# Shaping an antibody Fv against acylphosphatase

The target was a eukaryotic acylphosphatase: MANVYKFKFNVRGKVQGVFFRKYTKLEADKLGIKGYVRNEEDGSVSGEGQTNDESKMNEFKHFLESVGSPNSKIESCSFTLDNDSTSNYDSFNILY

The starting Fv, numbered sequentially along each chain, was: VH: QVQLQESGPGLVKPSETLSLTCTVSGFISKKYFYHWVRQAPGKGLEWLGVILNLVVTVYNTPFTSRLTISVDTSKNQFSLKLSSVTAADTAVYYCARADDDVIKHWGQGTLVTVSS VL: EIVLTQSPDFQSVTPKEKVTITCRASQSVLSNLHWYQQKPDQSPKLLIKHATTLVSGIPSRFSGSGSGTDFTLTINSLEAEDAATYYCQQNQNEIRTFGQGTKLEIK

Structure prediction before any mutation:
Amino acid sequence: MANVYKFKFNVRGKVQGVFFRKYTKLEADKLGIKGYVRNEEDGSVSGEGQTNDESKMNEFKHFLESVGSPNSKIESCSFTLDNDSTSNYDSFNILY
Amino acid sequence: QVQLQESGPGLVKPSETLSLTCTVSGFISKKYFYHWVRQAPGKGLEWLGVILNLVVTVYNTPFTSRLTISVDTSKNQFSLKLSSVTAADTAVYYCARADDDVIKHWGQGTLVTVSS
Amino acid sequence: EIVLTQSPDFQSVTPKEKVTITCRASQSVLSNLHWYQQKPDQSPKLLIKHATTLVSGIPSRFSGSGSGTDFTLTINSLEAEDAATYYCQQNQNEIRTFGQGTKLEIK
């Protein structure tokens, strides 16, 4: 039985208006991460992800914490495993 | 300072495709955002769309079915195609570049008239 | 989808006066609101980015204020060369929008 890693994230800083969600989807698709990303009303970006590959999860985490989109400024990132989640994703989507 | 120059036909017949090219001095880079904006005579600015990371496009809602923005890095150009044009598409068309998230560099604009 | 409404549509102004132009967004754009100047037959020119940041090379008589939904461009001592149409523009959403424009003319 393969392990499935499920996680939630919230990224704060200059992350709206800089195509952060588009670049997050590009990275997720490259890494095989399923889930979603959306803008929050407080100016942050949040979402969920799932993968059965821990190393790809860690690459995605690095993207969210340190890389982002070209003009983003990441001030903080919350990244939390959510092992009790019942959600299941077959693609990575931007929610508007 | 980067220079952008629009080129293409100034007259397009109704129902045909409007096709414009923007030539960028230096080179086109995936770190910049490349936009198209238009302005009908006597009217305000209307944002049409953007291409980012050389391949990802975002189009203004009224244009999603008719608009294509693309890049040719070998020619340092990005392009606009707007299909099925009508007289309502008569406008000055500007290409533009955002160095950060904000458009700063504009071409001089080119008038395209849609008329029989 | 974010509508920007400028006020006024038109204003006839006297040199050296203080001029204010407002822009109201239909929903919050945080500070992702920018101001452009366009003179007749010219391309738009960026004046203010991110609501309050004066762009390098723009005269200090221009300033911007506001956040959320209500924004103001101020010209603190109007010069004759400031006669132009002014647009606000938001990039909070991926789909950018412009306000309808405010035309300033010299009396």
């Amino acid at each position: 039985m393969a392990n499935v890693y499920k996680f939630k994230f919230n990224v704060r800083g200059k992350v709206q208006g800089v195509f952060f969600r588009k670049y997050t989807k590009l990275e997720a698709d490259k890494l095989g991460i399923k889930g979603y990303v959306r803008n929050e009303e407080d100016g942050s970006v949040s979402g969920e992800g799932q993968t059965n590959d821990e190393s790809k999860m860690n690459e995605f985490k690095h993207f969210l914490e340190s890389v982002g989109s070209p003009n983003s400024k990441i001030e903080s990132c919350s990244f939390t495993l959510d092992n009790d989640s019942t959600s299941n994703y077959d693609s990575f989507n931007i929610l508007y | 300072q980067v220079q952008l120059q629009e080129s293409g036909p100034g007259l397009v017949k109704p129902s045909e495709t409007l096709s414009l090219t923007c030539t960028v001095s230096g080179f086109i880079s995936k770190k910049y955002f490349y936009h198209w904006v238009r302005q009908a005579p006597g009217k305000g600015l209307e944002w049409l769309g953007v291409i980012l990371n050389l391949v990802v496009t975002v189009y203004n809602t009224p244009f999603t079915s008719r608009l294509t923005i693309s890049v040719d890095t070998s020619k340092n150009q990005f392009s606009l195609k707007l299909s099925s044009v009508t007289a309502a598409d008569t406008a000055v068309y500007y290409c533009a570049r955002a160095d950060d998230d904000v458009i700063k560099h504009w071409g001089q604009g080119t008038l395209v008239t849609v008329s029989s | 989808e974010i509508v920007l409404t400028q006020s006024p549509d038109f204003q006839s102004v006297t040199p050296k006066e203080k001029v204010t132009i407002t822009c109201r967004a239909s929903q919050s754009v945080l500070s992702n609101l920018h101001w452009y100047q366009q003179k007749p037959d010219q391309s738009p020119k960026l004046l203010i980015k991110h609501a309050t940041t004066l762009v390098s090379g723009i005269p200090s008589r221009f300033s911007g204020s506001g956040s959320g939904t209500d924004f103001t461009l101020t010209i603190n001592s109007l010069e004759a060369e400031d006669a132009a149409t002014y647009y606000c523009q938001q990039n909070q959403n991926e789909i950018r929008t412009f306000g309808q424009g405010t035309k300033l003319e010299i009396k």

All structures and binding effects described here, however plausible, were computed rather than measured.

## The heavy-chain loops and their light-chain neighbors

The first mutant was heavy-chain Phe33Tyr + Asn53Leu + Thr57Ala, in CDR-H1 and CDR-H2. What the old residues touched was unknown, because the starting Fv could not be placed reliably on the target. When this mutant was modeled, the complex was destabilized. Its pose was also uncertain, so no contact explained the loss.

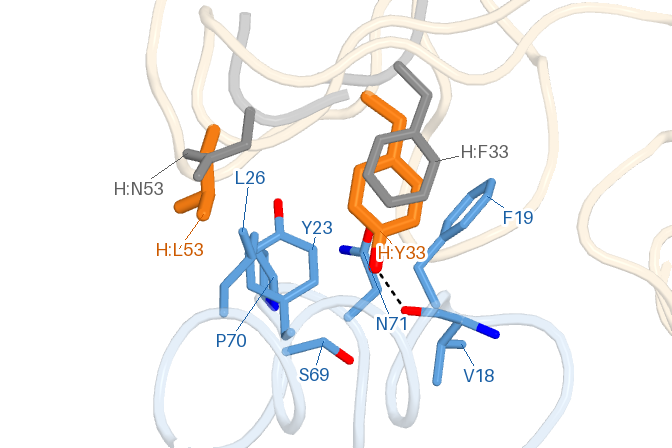
Heavy-chain Phe33Tyr + Asn53Leu near target Phe19, Tyr23 and Leu26, with old side chains gray, new ones orange and target residues blue. The close-ups each come from a single predicted structure, whose polar contacts are dashed; the discussion ignores those that don't recur across predictions.

Heavy-chain Phe33Ser + Asp100Gly came with light-chain Leu30Trp, altering CDR-H1, CDR-H3 and CDR-L1 residues whose partners were likewise unknown. In predicted binding, these replacements made the Fv inferior to the start. Again no dependable pose emerged to suggest why.

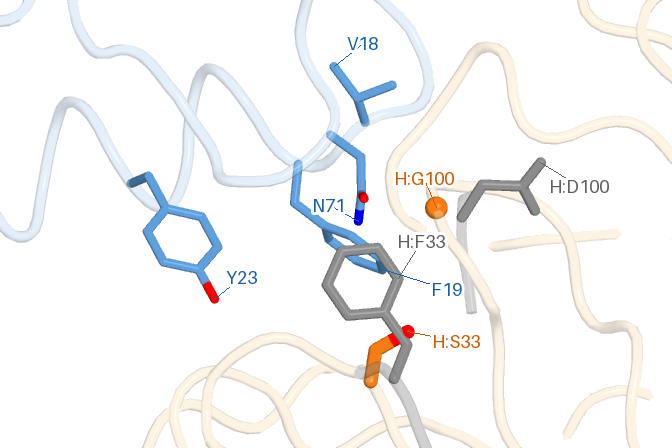
Heavy-chain Phe33Ser + Asp100Gly with target Val18, Phe19, Tyr23 and Asn71.

Heavy-chain Val102Thr changed a CDR-H3 residue with no established contacts. Against the start, it was predicted to win on binding, and it became the best design so far. The Fv now had a credible pose, although the threonine made no lasting contact with the target. Threonine resembles valine in shape but carries a hydroxyl, so it may have acted indirectly on the loop's conformation.

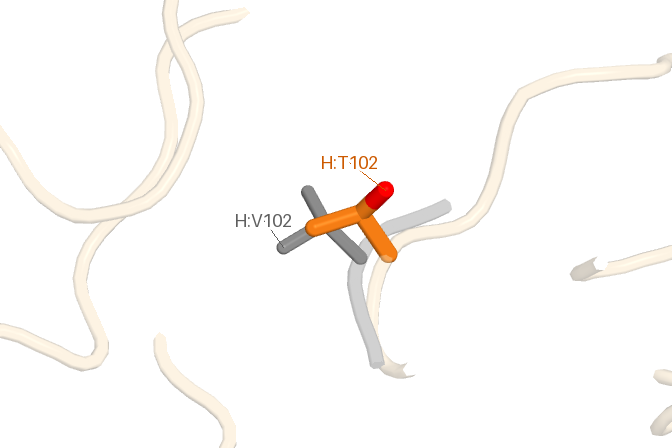
Heavy-chain Val102Thr, with no target residue near enough to draw.

In heavy-chain Phe33Arg + Asn53Ser + Asp100Trp, the phenylalanine had rested against target Phe19, Tyr23 and Pro70. The asparagine had met target Tyr23 and Leu26, and the aspartate had grazed target Asn71. The mutant behaved in the model as a severely compromised binder and had no reliable pose. A charge amid those nonpolar rings was plausibly costly, though the other replacements could have contributed.

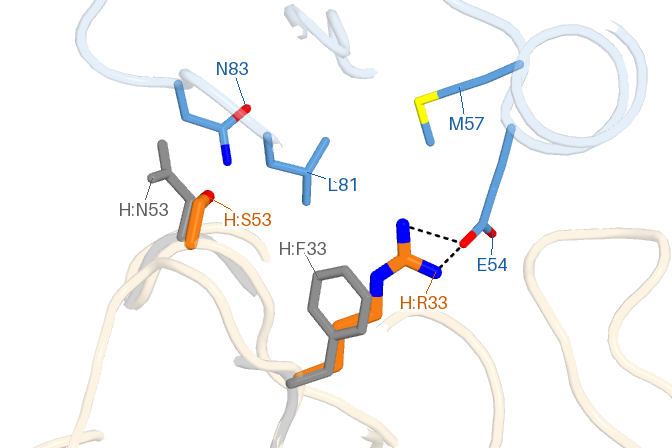
Heavy-chain Phe33Arg + Asn53Ser, with the old binder laid onto the new pose near target Glu54, Met57 and Leu81.

Heavy-chain Asp99Arg reversed the charge of a CDR-H3 residue whose backbone hydrogen-bonded to target Asn71. It left the Fv an about equally good predicted binder and was not kept. The bond survived, although heavy-chain Asp101 lost contact with target Val18. A bond made through the backbone probably depended little on the side chain.

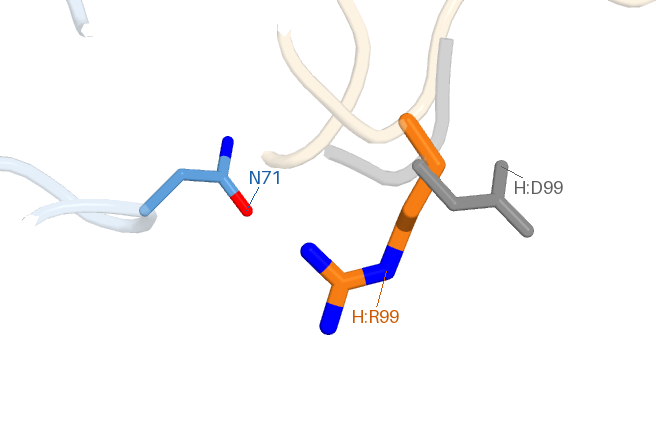
Heavy-chain Asp99Arg beside target Asn71.

The reversion heavy-chain Thr102Val was combined with light-chain Ser31Asn + Thr52Ser, in CDR-L1 and CDR-L2. None of the old residues had touched the target consistently. When these replacements were modeled, the complex was destabilized. The new residues made no steady contacts either, but heavy-chain Phe33 lost target Tyr23, and light-chain Asn91 lost its hydrogen bond to the backbone of target Gly17. The harm was therefore probably indirect.

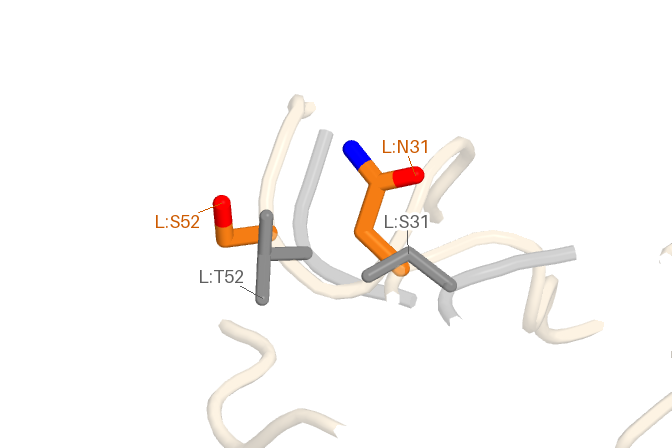
Light-chain Ser31Asn + Thr52Ser, with no target residue within drawing range.

## Around the target's Gly17 and Asn71 loops

Heavy-chain Phe33Tyr + Val56Gly + Ala98Thr involved all three heavy-chain loops. The phenylalanine had lain against target Phe19, Tyr23 and Pro70 and the valine against target Leu26, while the alanine had no regular partner. In predicted binding, the mutant was superior to the best design so far, and it was carried forward.

Heavy-chain Tyr33 hydrogen-bonded to the backbone of target Val18 and nestled among that residue, Phe19, Pro70 and Asn71. The glycine gave up target Leu26, which heavy-chain Val55 picked up along with Tyr23, and the threonine brushed target Asn71. The backbone of heavy-chain Lys31 also bonded to that asparagine. Tyrosine plausibly suited a site offering both nonpolar surface and exposed backbone, but it was not tested alone and had not rescued the first mutant.

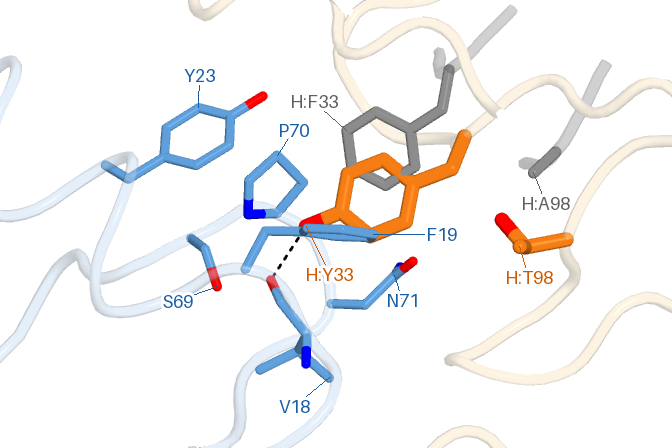
Heavy-chain Phe33Tyr + Ala98Thr with target Val18, Phe19, Pro70 and Asn71.

Heavy-chain Tyr33Phe + Val58Ile + Thr102Val removed the hydroxyl facing target Val18, enlarged a CDR-H2 valine touching target Phe19 and Lys22, and reverted the noncontacting threonine. Against the best design so far, it was predicted to lose on binding. The phenylalanine retained only target Phe19, whereas the isoleucine kept both partners. The missing hydroxyl was a likely cause, as was undoing the earlier gain at heavy-chain position 102.

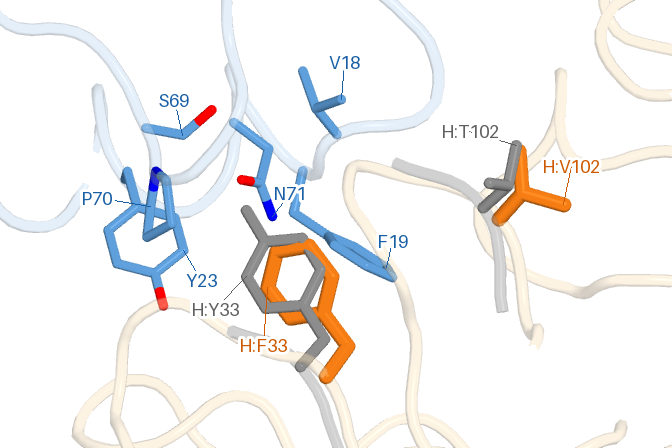
Heavy-chain Tyr33Phe + Thr102Val with target Val18, Phe19, Pro70 and Asn71.

In light-chain Leu30Asn + Arg96Asn, the leucine had skimmed target Gln16, Glu41 and Gly43. The CDR-L3 arginine had bonded to the backbone of target Gly17 and leaned on Phe19. The mutant behaved as a compromised binder in the prediction. Light-chain Asn30 bonded to target Gln16 and heavy-chain Asp100 gained a salt bridge to target Lys14, among other shifts, but light-chain Asn96 lost both of the arginine's contacts. Asparagine was probably too short to reach, and the new polar contacts apparently did not compensate.

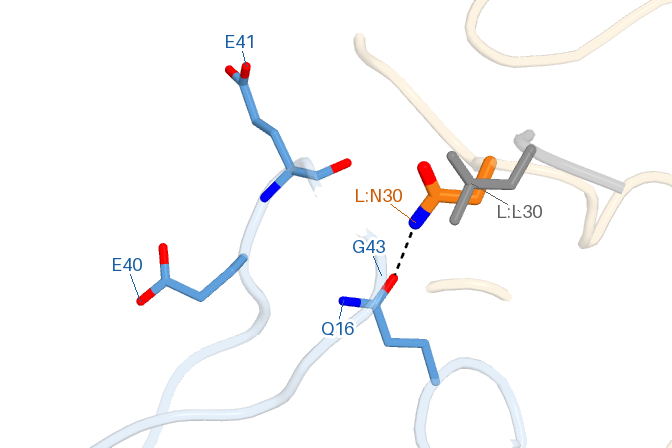
Light-chain Leu30Asn near target Gln16, Glu40, Glu41 and Gly43.

Heavy-chain Tyr33Arg + Leu54Lys came with light-chain Leu30Ile. The tyrosine had spanned the target's Val18 and Asn71 loops, while the heavy-chain leucine had only grazed target Leu26, and the light-chain one target Gln16, Glu41 and Gly43. These replacements left the Fv a far weaker predicted binder, without a trustworthy pose. Arginine again seemed a poor substitute for the aromatic ring, although its effect was not isolated.

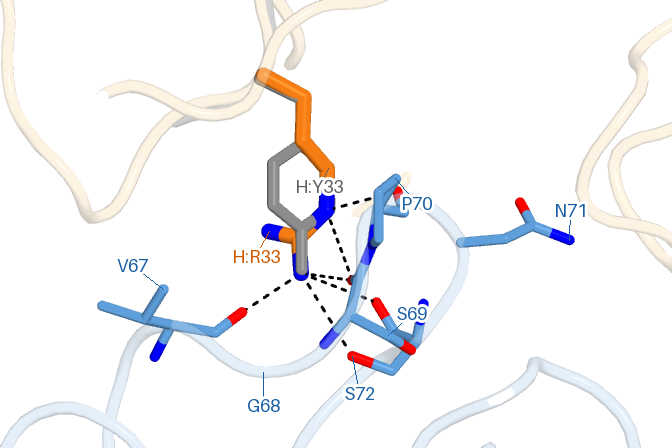
Heavy-chain Tyr33Arg, with the old binder laid onto the new pose near target Ser69, Pro70 and Asn71.

Heavy-chain Asp100Gly removed the side chain from a CDR-H3 residue whose backbone bonded to target Asn71. When it was modeled, the complex was destabilized. The bond gave way to a glancing contact, and heavy-chain Tyr33 also lost its packing against that asparagine. Glycine's flexibility may have loosened the backbone that presented the bond.

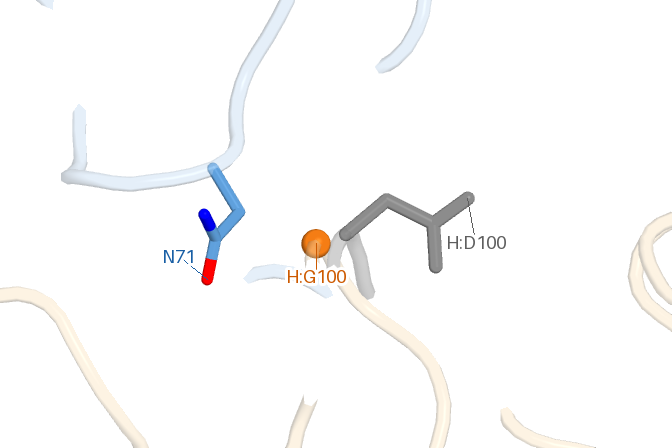
Heavy-chain Asp100Gly beside target Asn71.

Heavy-chain Lys30Gly, in CDR-H1, was paired with light-chain Asn91Val, in CDR-L3. The lysine had lightly touched target Pro70, and the asparagine target Lys14 and Gly17. In expected binding, the pair made the Fv superior to the best design so far, and both were kept. The glycine still brushed target Pro70 and the valine target Gly17, while heavy-chain Asp100 lost its bond to target Asn71 and heavy-chain Asp101 its contact with target Val18. The contacts did not explain the gain.

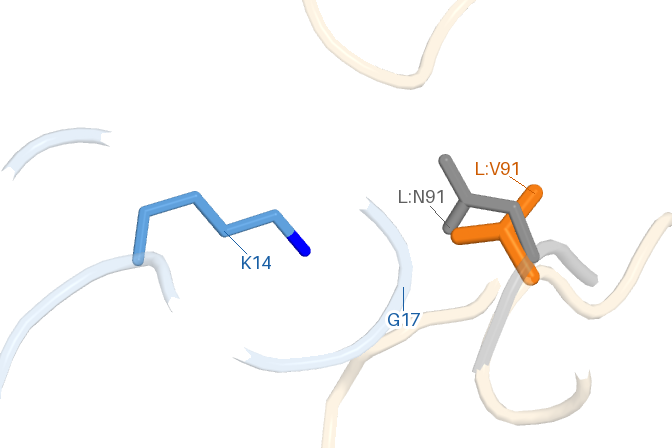
Light-chain Asn91Val near target Lys14 and Gly17.

## CDR-H2, the target helix and the adjoining loops

Heavy-chain Leu52Ile came with light-chain Val91Gln + Arg96Trp. The leucine had lain against target Phe19 and Tyr23, the valine had grazed target Gly17, and the arginine had held that glycine's backbone and target Phe19. Against the best design so far, the mutant was expected to lose on binding. The isoleucine added target Lys22, and the glutamine bonded to the backbone of target Gly17, while the tryptophan kept only Phe19. Heavy-chain Tyr33 gained a bond to target Asn71 but lost packing against Val18 and Pro70. That disturbance, or the arginine's removal, may have outweighed the additions.

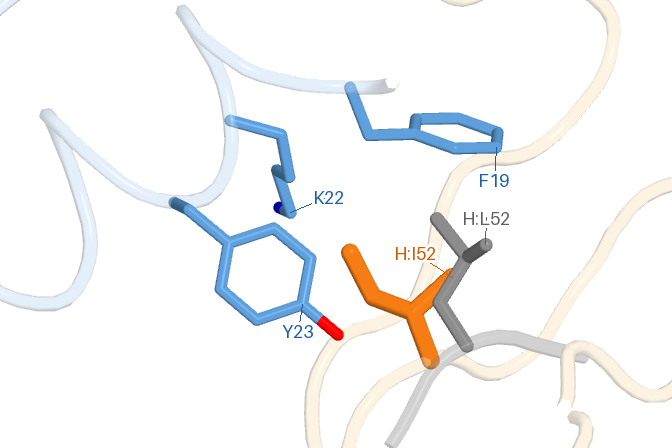
Heavy-chain Leu52Ile with target Phe19, Lys22 and Tyr23.

Heavy-chain Val55Leu + Val58Ile was joined by light-chain Ser31Lys. Both valines had touched target Lys22, the first also Tyr23, and the serine had no stable partner. The mutant behaved in the model as a greatly improved binder and was carried forward. The leucine additionally reached target Leu26 and the isoleucine target Phe19, while the new lysine made no steady contact. A backbone bond to target Asn71 passed from heavy-chain Lys31 to heavy-chain Thr98. Larger aliphatic side chains plausibly covered the helix and adjacent ring better, but no single replacement could be credited.

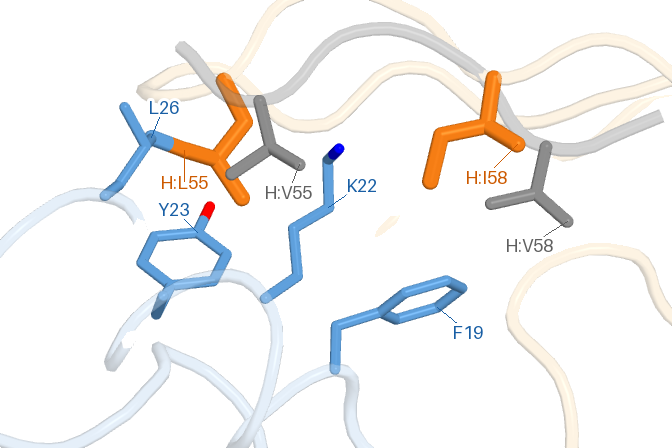
Heavy-chain Val55Leu + Val58Ile with target Phe19, Lys22, Tyr23 and Leu26.

In heavy-chain Tyr32Gln + Leu55Ile, the CDR-H1 tyrosine had just reached target Asn71, and the leucine had covered target Lys22, Tyr23 and Leu26. The pair left the Fv an about equally good predicted binder and was not adopted. Both new residues retained those contacts, which probably explained the tie, although heavy-chain Leu52 lost target Lys22.

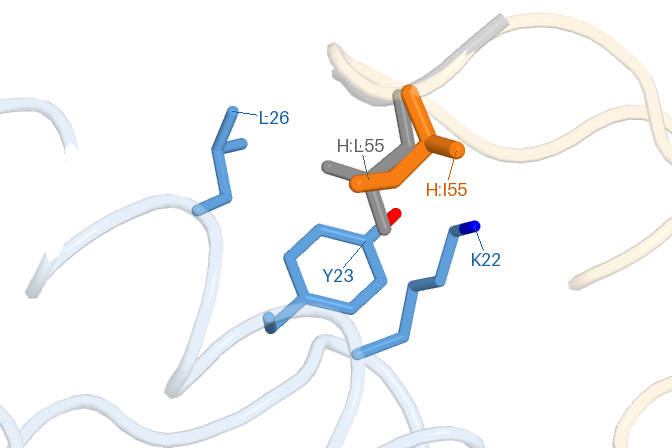
Heavy-chain Leu55Ile with target Lys22, Tyr23 and Leu26.

Heavy-chain Leu55Tyr put an aromatic ring in place of the same leucine on target Lys22, Tyr23 and Leu26. When it was modeled, the complex was about as stable as before, and leucine stayed. Yet the tyrosine had no persistent target contact. The contacts did not account for this tie, which cautioned against attributing the earlier large gain to the leucine alone.

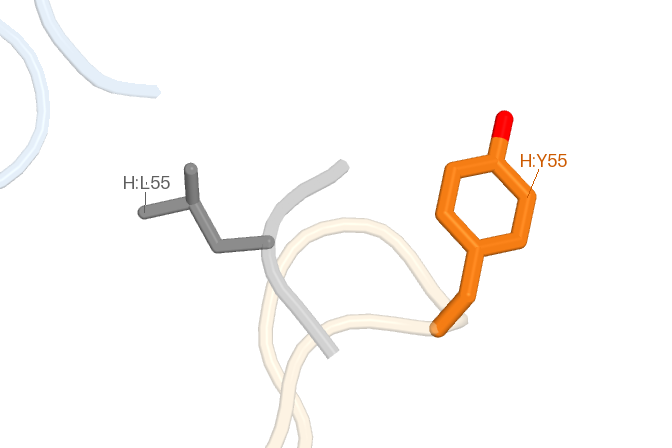
Heavy-chain Leu55Tyr, with the old binder laid onto the new pose and no target residue near enough to draw.

Heavy-chain Leu52Arg was paired with light-chain Asn93Tyr, in CDR-L3. The leucine had sat against target Phe19 and Lys22, and the asparagine against target Tyr96. In predicted binding, the pair made the Fv far inferior to the best design so far, and its placement became uncertain. Arginine may have been ill suited to a site between a nonpolar ring and a positive lysine, though the bulky tyrosine could also have interfered.

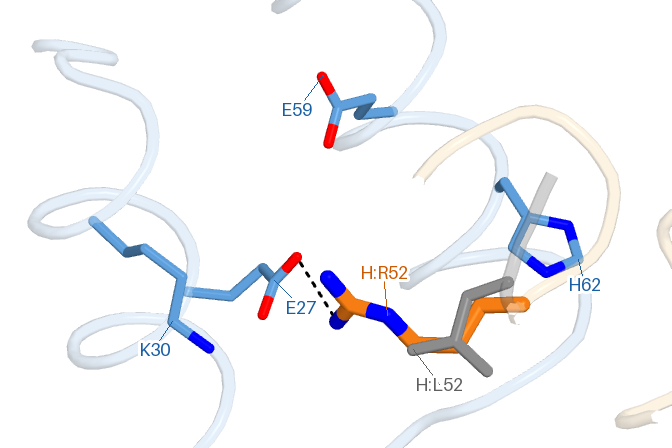
Heavy-chain Leu52Arg, with the old binder laid onto the new pose near target Glu27, Lys30, Glu59 and His62.

Heavy-chain Leu54Asn + Asp99Tyr came with light-chain Val91Lys. The leucine had rested on target Tyr23, the aspartate had brushed target Asn71, and the valine had fitted against target Gly17. Against the best design so far, the mutant was predicted to lose heavily on binding. No reliable pose remained. Lost nonpolar packing and a long, charged side chain beside the target loop were possible causes, but could not be separated.

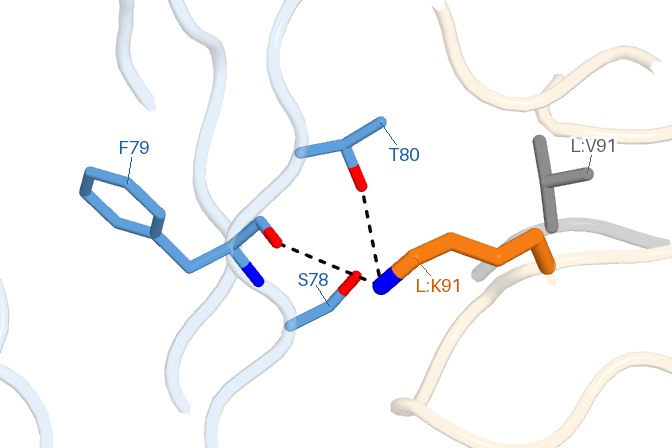
Light-chain Val91Lys, with the old binder laid onto the new pose near target Ser78, Phe79 and Thr80.

## The whole interface

The best design overall carried heavy-chain Lys30Gly + Phe33Tyr + Val55Leu + Val56Gly + Val58Ile + Ala98Thr + Val102Thr and light-chain Ser31Lys + Asn91Val. It had a confidently modeled interface and was predicted to bind far better than the start.

Its sequence was: VH: QVQLQESGPGLVKPSETLSLTCTVSGFISGKYYYHWVRQAPGKGLEWLGVILNLLGTIYNTPFTSRLTISVDTSKNQFSLKLSSVTAADTAVYYCARTDDDTIKHWGQGTLVTVSS VL: EIVLTQSPDFQSVTPKEKVTITCRASQSVLKNLHWYQQKPDQSPKLLIKHATTLVSGIPSRFSGSGSGTDFTLTINSLEAEDAATYYCQQVQNEIRTFGQGTKLEIK

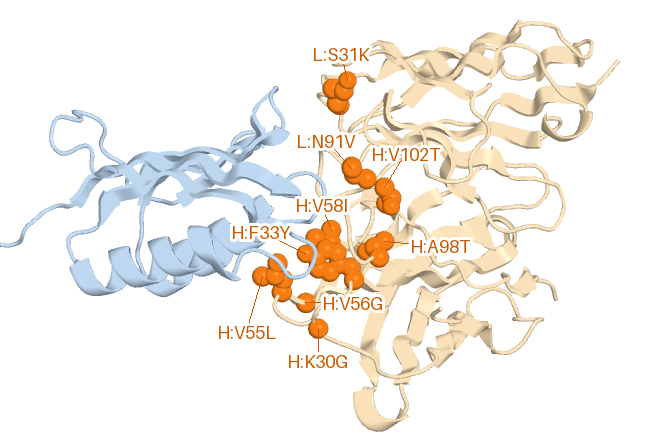
The final complex, with the target pale blue, the binder pale orange and side chains that differ from the start as orange spheres.

The predictions favored tyrosine at heavy-chain position 33, where it met target Phe19 and Pro70 and bonded to the backbones of target Val18 and Asn71. They favored aliphatic residues at heavy-chain positions 52, 54, 55 and 58, over target Phe19 and the helix bearing Lys22, Tyr23 and Leu26, although position 55 also tolerated tyrosine. Heavy-chain Thr98 and Asp100 hydrogen-bonded to target Asn71, and heavy-chain Thr102 was preferred to valine without any steady contact.

On the light chain, the favored design used Arg96 to hold target Gly17 and Phe19, with a compact Val91 alongside. Light-chain Asn32, Gln92 and Glu94, never varied, added polar contacts, including a salt bridge from the glutamate to target Lys22.

The predictions disfavored glycine at heavy-chain position 100. On the less direct evidence of combined replacements, they also argued against arginine at heavy-chain positions 33 and 52, polar residues at heavy-chain position 54, long polar residues at light-chain position 91, and removal of light-chain Arg96.